# Antibody mutations at the surface of YbeY

A glutamate on a β-strand of endoribonuclease YbeY from *Sphingorhabdus lutea* anchored the CDR-H2 loop of the starting antibody Fv, accepting hydrogen bonds from its hydroxyl side chains. All structures here were modelled, so every effect on binding is a prediction rather than a measurement.

Target: MWHIEDDSEEQENFEQYVARAVIAAFEHSKYHRAFKSAKHIEISILFSNDENIHQLNKEYRQKDKPTNILSFPMVDEDELSMDGDNQSLSTPILMLGDLALAHETIQRECAEKDWPLRDYLAHLIIHGTLHLLGMDHIDDNEAEIMEGQEIKALASLGIANPYS

Starting Fv: VH: EVQLAESGGGLVQPGGSLRLSCAASGFLFEFYIMHWVRQVTGNGLEWVSTISLSNSTYYSDSVKGRFTVSRENAKNALFLQINGLRAGDTAVYYCARGGHDRPLRTGLWGRGTLVTVSS VL: DIQMTQSPSSLSASLGDRVTITCRASQTIRKRLNWYQQKPGKAPKLLIYGASKLHIGVPSRFSGSGSGTDFTLTISSLQPEDFATYYCQQSRRFISMTFGQGTRLEIK

Computed backbone of the complex, before any changes:
């Protein structure tokens, strides 16, 4: 089990913190109305290791190396879009998809950045959740939009802008 | 070798129970959504149940409240507890591996295990 | 739920024939449709996913087309091993996925 240490040492458990990061990402996305309308939102977050993530990255992304996080979206834009006439979702249950995180890579990157693990983890989860919602950062314009939403979601958790 | 193998089927009286098992090998089981699909002899395929990576469970209306899907990732095993069995539950039960990609394809199936509910 | 209706329910054909099987969804599923082949006593085998993409190892004589509500599976030149039952399956809604009732392809 991954452990988060923080100067505040608040009573929030790990699962609650992860959920807050997912919620923050969704609420600050262009699909925030879908968030409020869904009866059930499913996301699976697997806290794993470099070996497993390396295998998945090779198999699904054709990259023979570990990475910090992989996102596997399961929802399409029309499932996230409100019906303009009825202001309702086409389905009350949203299966966003899966995130898989590599413990060792995240620890190394966190140490390199000199960040609290708590803050870096929230950033990765927000980033991954925006990918599950269909966002990308292939070009500079997409990157600026996505980073802007990440900044807002992180601010709602009391975390400073990671891009400054 | 990538494969799935079901077991636990058999003959049971109406109202009875069985526990079906599916042994997985050759892949990272914990990273896959798993399904149960059944087939009544001479009829088509019917989705029964799904379990996600986070152990969220989903059931068709025909089995809600009677069937329970579970998984033990450490054992690479999927289970289906089937209670309150009726004649209409007589079928071959398959386990199937869900994909991580859109469109959620099911490319790996077990051979199935037969459940017969005698009246 | 999204109902899937296949046509025809059964079909007789000769070796070398071009065979077409159709599937209609009760509401749009975009291209979220899979085709399966099933032989007696065997599990279903995935042929086509995403309406038109061939699953690994499936012969190129199989093809799929369609979008929205109307979909087609085509076998360009029927081989002896192709006599089976074929199912379409909507894959847009993972939780309530549904199959067509099947099309039995028999030797003439």
């Amino acid at each position: 089990m991954w452990h988060i240490e923080d100067d505040s040492e608040e009573q929030e458990n790990f699962e609650q913190y992860v959920a807050r990061a997912v919620i923050a990402a969704f609420e600050h996305s262009k699909y925030h109305r879908a968030f409020k309308s869904a009866k059930h939102i499913e996301i699976s977050i697997l806290f794993s290791n470099d070996e497993n993530i390396h295998q998945l990255n090779k198999e699904y992304r054709q990259k023979d190396k570990p990475t910090n996080i992989l996102s596997f979206p399961m929802v399409d834009e029309d499932e996230l879009s409100m019906d303009g006439d009825n202001q309702s979702l086409s389905t009350p249950i949203l299966m966003l998809g899966d995130l898989a995180l590599a413990h060792e890579t995240i620890q190394r990157e966190c140490a390199e950045k000199d960040w609290p693990l708590r803050d870096y983890l929230a950033h990765l989860i927000i980033h991954g959740t925006l990918h599950l919602l269909g966002m990308d950062h292939i070009d500079d314009n997409e990157a600026e939009i996505m980073e802007g939403q990440e900044i807002k979601a992180l601010a709602s958790l009391g975390i400073a802008n990671p891009y400054s | 070798e990538v494969q799935l193998a079901e077991s636990g089927g058999g003959l049971v009286q109406p109202g009875g129970s069985l526990r079906l098992s599916c042994a997985a090998s050759g892949f990272l089981f914990e990273f896959y959504i798993m399904h149960w699909v059944r087939q009544v002899t001479g009829n088509g395929l019917e989705w029964v149940s799904t379990i996600s990576l986070s152990n969220s469970t989903y059931y068709s209306d025909s089995v809600k409240g009677r069937f329970t899907v579970s998984r033990e990732n450490a054992k690479n095993a999927l289970f289906l507890q089937i209670n309150g069995l009726r004649a209409g539950d007589t079928a071959v039960y398959y386990c199937a591996r869900g994909g991580h990609d859109r469109p959620l394809r099911t490319g790996l199936w077990g051979r199935g295990t037969l459940v017969t509910v005698s009246s | 739920d999204i109902q899937m209706t296949q046509s025809p329910s059964s079909l007789s054909a000769s070796l070398g024939d071009r065979v077409t099987i159709t599937c209609r969804a009760s509401q749009t599923i975009r291209k979220r449709l899979n085709w399966y082949q099933q032989k007696p006593g065997k599990a279903p085998k995935l042929l086509i996913y995403g309406a038109s993409k061939l699953h690994i190892g499936v012969p190129s004589r199989f093809s799929g087309s369609g979008s929205g509500t109307d979909f087609t599976l085509t076998i360009s030149s029927l081989q002896p091993e192709d006599f089976a039952t074929y199912y379409c399956q909507q894959s847009r809604r993972f939780i309530s996925m549904t199959f067509g009732q099947g099309t039995r392809l028999e030797i003439k």

Heavy- and light-chain residues are prefixed H: and L: and numbered sequentially along each chain. Unprefixed residues belong to the target.

## 1. H:L28Y and H:S56L

H:Leu28 rested against Asn52, Gln55 and Leu56 on a target helix, while H:Ser56 hydrogen-bonded to the anchoring glutamate, Glu42. Mutating both made the modelled interaction much weaker than at the start, with no reliable pose. Leucine cannot supply serine's hydrogen bond, and tyrosine may have crowded the helix.

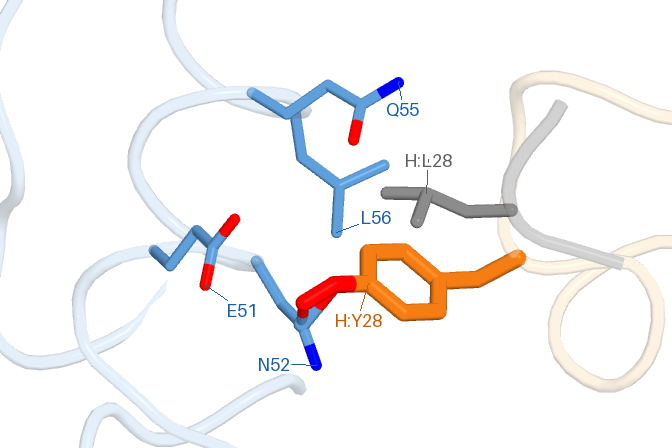
H:L28Y beside Asn52, Gln55 and Leu56, with the old side chain gray, the new one orange and target residues blue. The close-ups each come from a single predicted structure, whose polar contacts are dashed; only those that persist from model to model count as bonds in the text.

## 2. H:F31L and L:F94L

H:Phe31 lay among Leu46, Asn52, Leu56 and Ala100, and L:Phe94 touched Met95. With leucine at both positions, the modelled interaction weakened sharply. H:Leu31 reached only Leu46 and Leu56, L:Leu94 retained Met95, and H:Ser56 lost its bond to Glu42. The smaller side chains probably filled the interface less well.

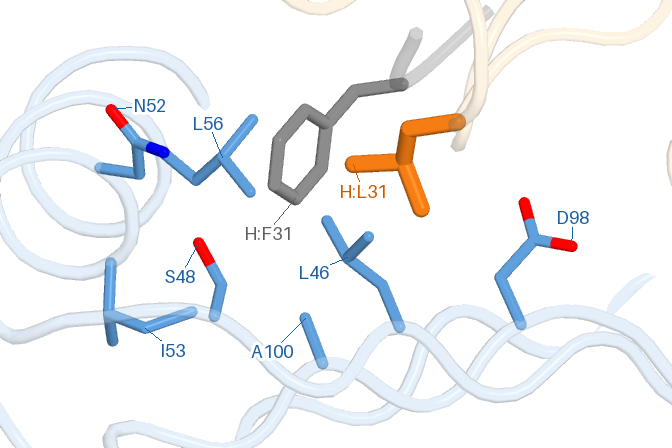
H:F31L among Leu46, Asn52, Leu56 and Ala100.

## 3. H:E30Y and H:H100L

H:Glu30 grazed Leu46, Ser48 and Asn52, while H:His100 contacted Tyr60 and Phe72 and hydrogen-bonded to Asp98. The variant's modelled interaction was weaker. H:Leu100 kept the aromatic contacts without the bond. H:Tyr30 met Leu46 and bonded to Asn52, but its bulk may have disturbed CDR-H1, since H:Phe31 lost Asn52 and H:Tyr32 stopped packing against Tyr60.

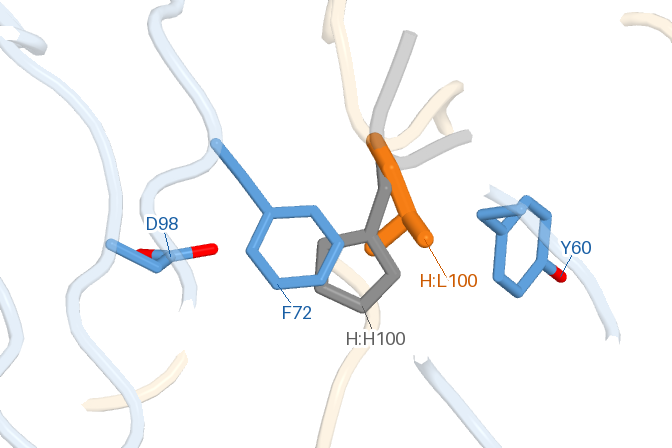
H:H100L beside Tyr60, Phe72 and Asp98.

## 4. H:L28P and H:L53S

These mutations replaced the helix-facing H:Leu28 and H:Leu53, which covered Ser44, Leu46 and Asp98 on the strands. The modelled interaction became far weaker, and the Fv could not be placed with confidence. Serine offers little hydrophobic surface, and proline may have distorted CDR-H1.

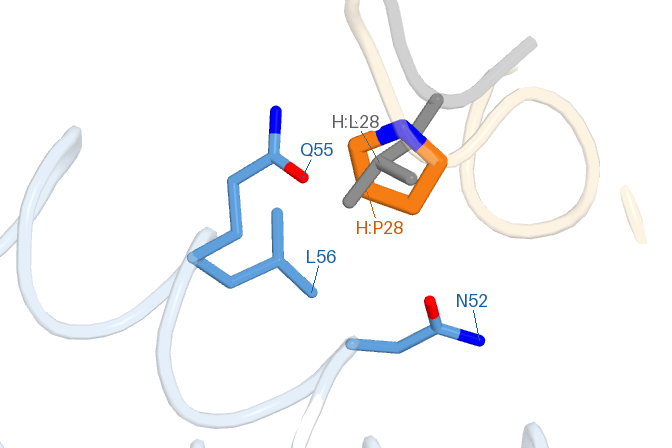
H:L28P near Asn52, Gln55 and Leu56.

## 5. H:Y32M and H:Y58Q

H:Tyr32 packed against and hydrogen-bonded to Tyr60, while H:Tyr58 bonded to Glu42 and touched Met95. Replacing both greatly weakened the modelled interaction and left the pose uncertain. Flexible side chains may be poor substitutes for rings that combine packing with a firmly positioned hydroxyl.

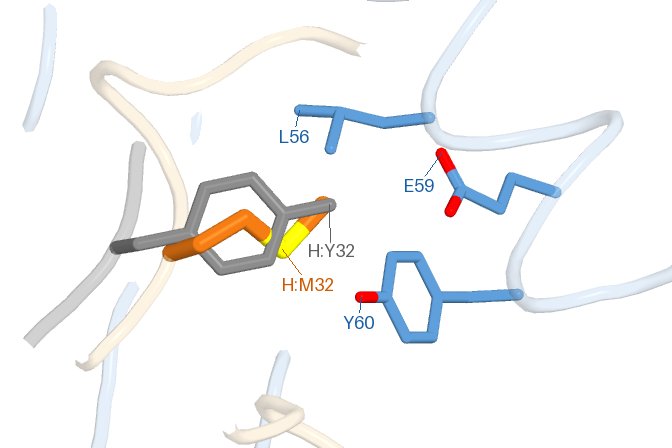
H:Y32M near Leu56, Glu59 and Tyr60.

## 6. H:F31Y and H:S54T

This variant added a hydroxyl to H:Phe31, beside Leu46 and Leu56, and a methyl to H:Ser54, a partner of Glu42. The modelled interaction weakened. H:Tyr31 bonded to Ser48 and Asn52 but lost Ala100, H:Thr54 kept Glu42 and added Ser44, and L:Arg30 stopped packing against Asp78. These largely favorable contacts did not explain the decline.

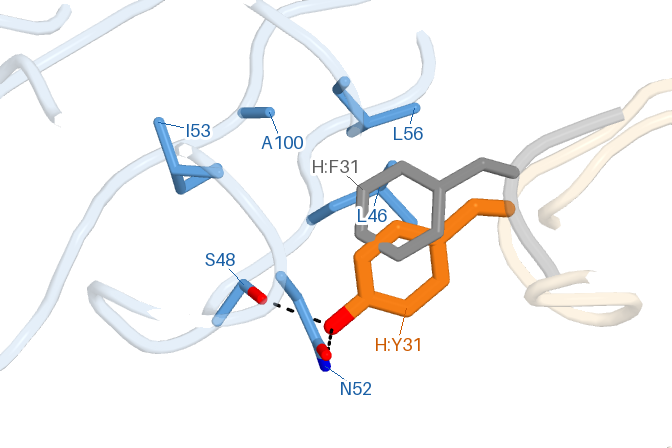
H:F31Y among Leu46, Ser48, Asn52 and Leu56.

## 7. H:Y32L and H:R102P

H:Tyr32 engaged Tyr60, and H:Arg102 lay along the loop from Pro73 to Val75, bonding to the Val75 backbone. A much weaker modelled interaction followed their replacement, without a dependable pose. Neither new side chain can donate a hydrogen bond, and proline may also have reshaped CDR-H3.

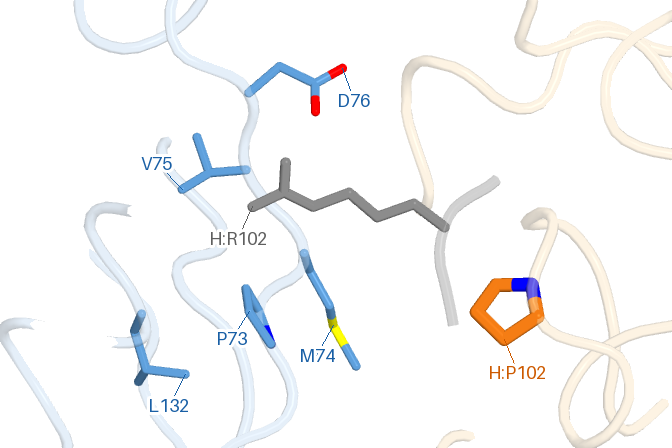
H:R102P, overlaid on the earlier design's pose, near Pro73, Met74 and Val75.

## 8. H:F31K and H:R102H

Lysine replaced H:Phe31 between Leu46 and Leu56, and histidine replaced H:Arg102 beside Val75. The modelled interaction was far weaker, and no convincing pose emerged. A charge probably suited the hydrophobic patch poorly, and histidine lacks arginine's reach.

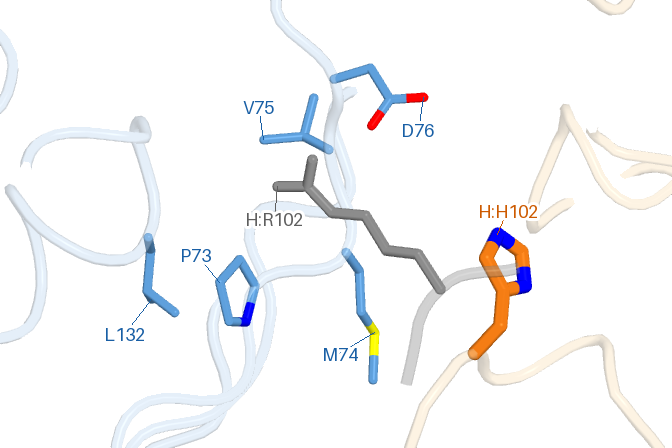
H:R102H, overlaid on the earlier design's pose, near Pro73, Met74 and Val75.

## 9. H:S52T and H:H100L

H:Ser52 hydrogen-bonded to Glu42, and H:His100 bonded to Asp98 beside Tyr60 and Phe72. Together these mutations strengthened the modelled interaction, and the variant became the current lead. H:Thr52 only brushed Glu42, Ser44 and Met95, H:Leu100 retained both aromatic neighbors, and L:Phe94 gained Met74. Hydrophobic packing may have outweighed the lost bonds. H:H100L also appeared in variant 3, so the accompanying mutation evidently mattered.

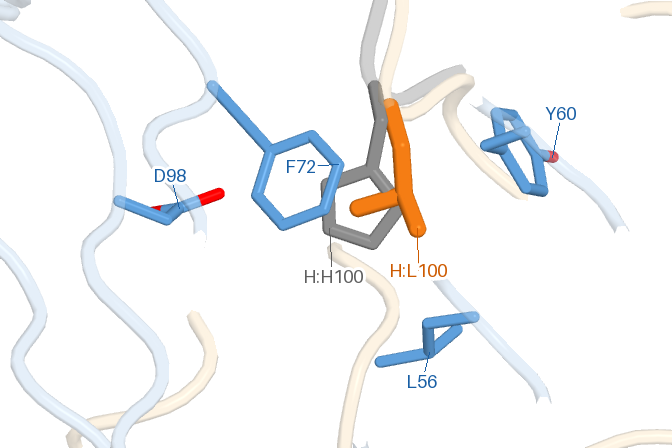
H:H100L among Leu56, Tyr60, Phe72 and Asp98.

## 10. H:T106F and L:R32K

H:Thr106 had no persistent target contact, whereas L:Arg32 formed a salt bridge with Asp76. The modelled interaction grew stronger than the current lead's, and both mutations were carried forward. L:Lys32 paired with Asp76, Asp78 and Glu79, suggesting a good fit to this acidic cluster. H:Phe106 still made no steady contact but may have acted indirectly, as H:Arg102 gained a backbone bond to Pro73.

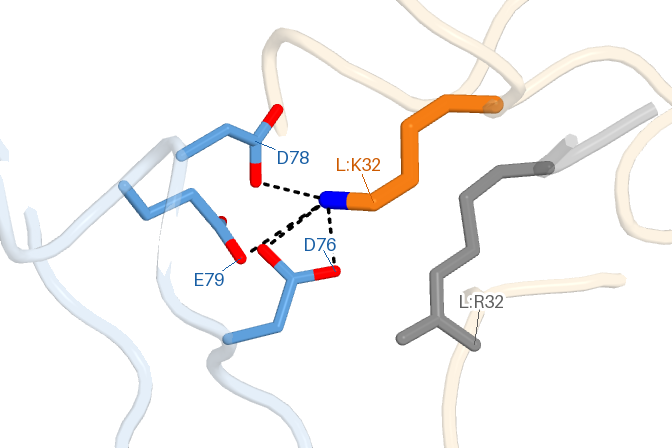
L:R32K facing Asp76, Asp78 and Glu79.

## 11. L:R30I and L:R93N

In the current lead, L:Arg30 lay against Asp78 and formed a salt bridge with Asp85, while L:Arg93 skimmed Leu89. Removing both charges gave a stronger modelled interaction and a new current lead. L:Ile30 retained Asp78, and L:Asn93 lightly touched Ile93. Although L:Lys32 lost its bridge to Asp78, H:Glu30 bonded to Ser48 and H:Thr52 to Ser44, so the gain may have reflected better seating of the heavy chain.

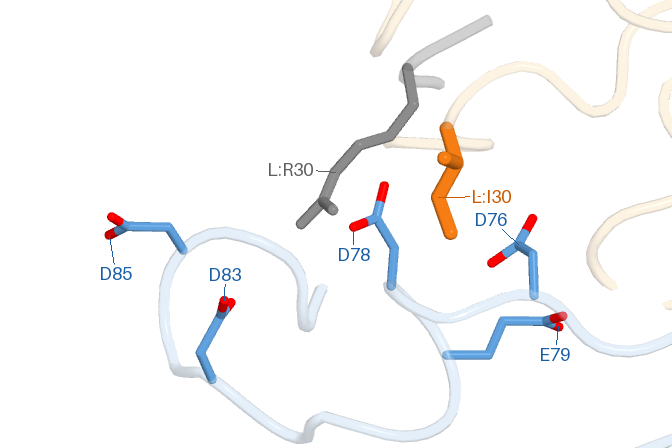
L:R30I near Asp78 and Asp85.

## 12. H:D101L and L:R92W

H:Asp101 made only glancing contact with Tyr60, Pro73 and Met74, as did L:Arg92 with Glu79, Asn86, Ser88 and Leu89. Hydrophobic replacements left the modelled interaction much weaker. H:Leu101 reached Tyr60 and L:Trp92 met Glu79 and Ser90, but the bonds to Ser44 from H:Thr52 and to Ser48 from H:Glu30 disappeared. The new packing may have pulled the Fv out of position.

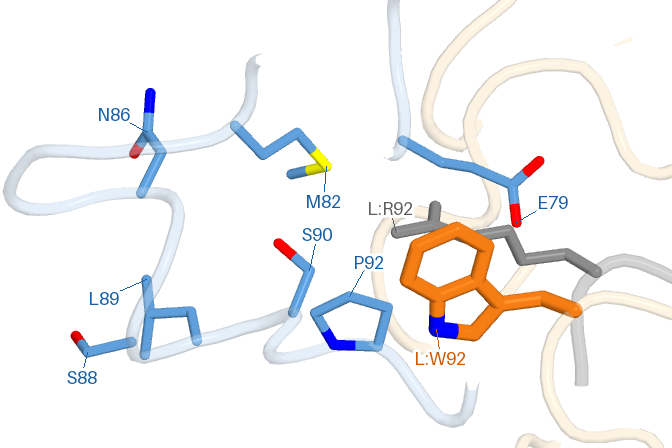
L:R92W near Glu79, Ser88 and Ser90.

## 13. H:P103W and H:L104F

H:Pro103 brushed Met74, and H:Leu104 sat against Met74 and Met95. Enlarging both weakened the modelled interaction. H:Trp103 found no stable partner, H:Phe104 merely kept the same methionines, and H:Glu30 and H:Phe31 lost Ser48. The added bulk apparently offered little, and removing proline may have loosened CDR-H3.

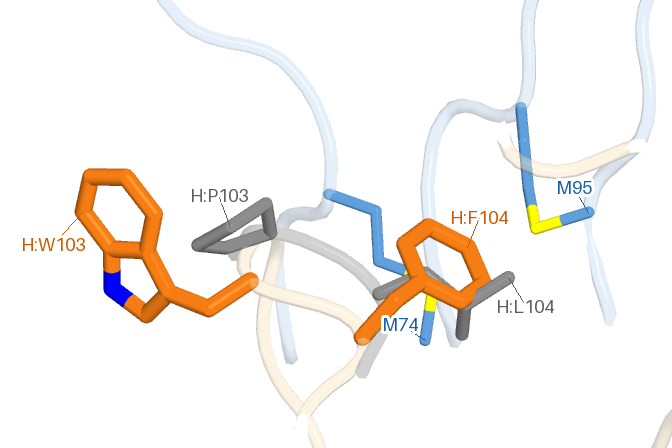
H:P103W and H:L104F beside Met74 and Met95.

## 14. L:T28G and L:I95L

L:Thr28 touched Ser88, and L:Ile95 touched Ile93. The modelled interaction was essentially unchanged, and the current lead was retained. L:Gly28 lost its contact, L:Leu95 added His40, and L:Arg92 gained a salt bridge to Glu79. Gains and losses may have cancelled.

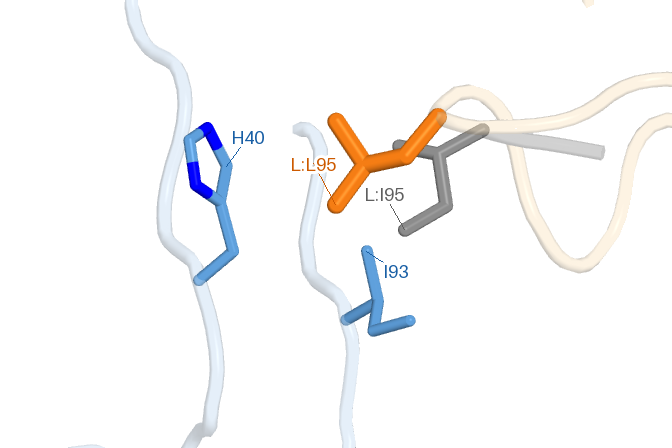
L:I95L beside His40 and Ile93.

## 15. H:E30R and H:Y58R

H:Glu30 lay on Leu46 and bonded to Ser48 and Asn52, while H:Tyr58 packed against and bonded to His40 and Glu42. Arginine at both positions made the modelled interaction far weaker. H:Arg30 kept only Leu46, and H:Arg58 formed a salt bridge with Glu42 but lost His40. H:Thr52 also lost Glu42 and Ser44, suggesting that charge pairing could not replace the fit around the tyrosine.

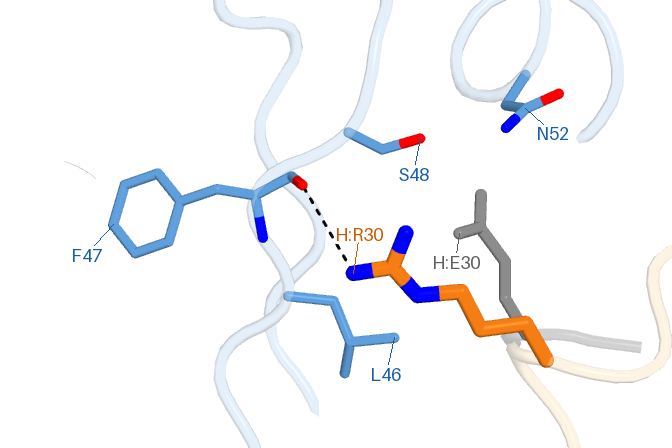
H:E30R near Leu46, Ser48 and Asn52.

## 16. H:E30M and H:L100I

This variant replaced H:Glu30, the partner of Ser48 and Asn52, and H:Leu100, which rested on Tyr60. The modelled interaction stayed about level, and neither mutation was kept. H:Met30 retained Leu46 without the hydrogen bonds, while H:Ile100 added Phe72 and H:Tyr32 bonded to Tyr60. Either the glutamate's bonds mattered little or these gains offset them.

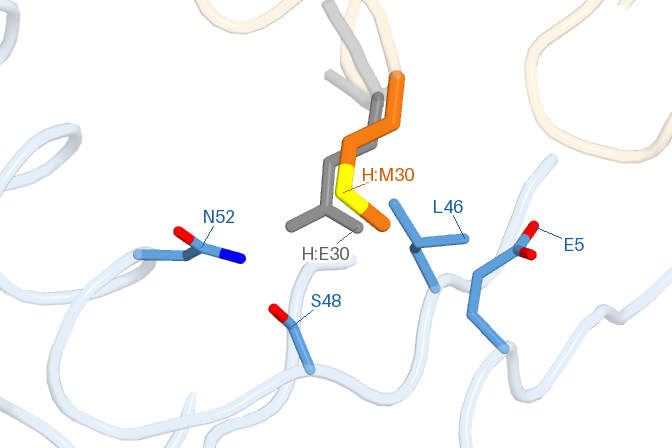
H:E30M near Leu46, Ser48 and Asn52.

## The final design and what YbeY favors

Variant 11 was best overall, with a confident pose and a much stronger modelled interaction than the start. It carried H:S52T, H:H100L, H:T106F, L:R30I, L:R32K and L:R93N.

Final Fv: VH: EVQLAESGGGLVQPGGSLRLSCAASGFLFEFYIMHWVRQVTGNGLEWVSTITLSNSTYYSDSVKGRFTVSRENAKNALFLQINGLRAGDTAVYYCARGGLDRPLRFGLWGRGTLVTVSS VL: DIQMTQSPSSLSASLGDRVTITCRASQTIIKKLNWYQQKPGKAPKLLIYGASKLHIGVPSRFSGSGSGTDFTLTISSLQPEDFATYYCQQSRNFISMTFGQGTRLEIK

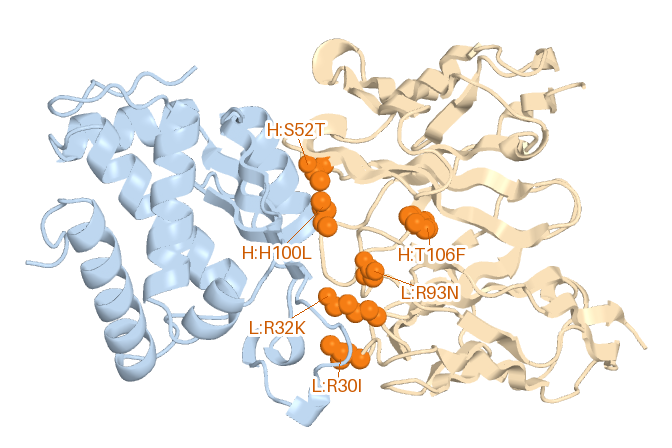
The final complex, with the target pale blue, the Fv pale orange and mutated side chains as orange spheres.

Because mutations came in pairs, individual contributions remained inferences. The predictions favored phenylalanine at H:31 and leucine at H:53 over the Leu46 patch, with leucine at H:28 against the helix. Glu42 and Ser44 suited small hydroxyl side chains at H:52, H:54 and H:56, backed by tyrosine at H:58. Tyr60 suited leucine or isoleucine at H:100, with H:Tyr32 preserved nearby. The Met74 loop and Met95 were served by H:Arg102, H:Leu104 and L:Phe94, and the acidic cluster around Glu79 by lysine at L:32, while L:30 and L:93 needed no charge.

The predictions disfavored replacing the contacting aromatics or H:Arg102, introducing proline into contact loops, and adding hydrophobic bulk at H:101, H:103 or L:92, where extra size never came with a stronger modelled interaction.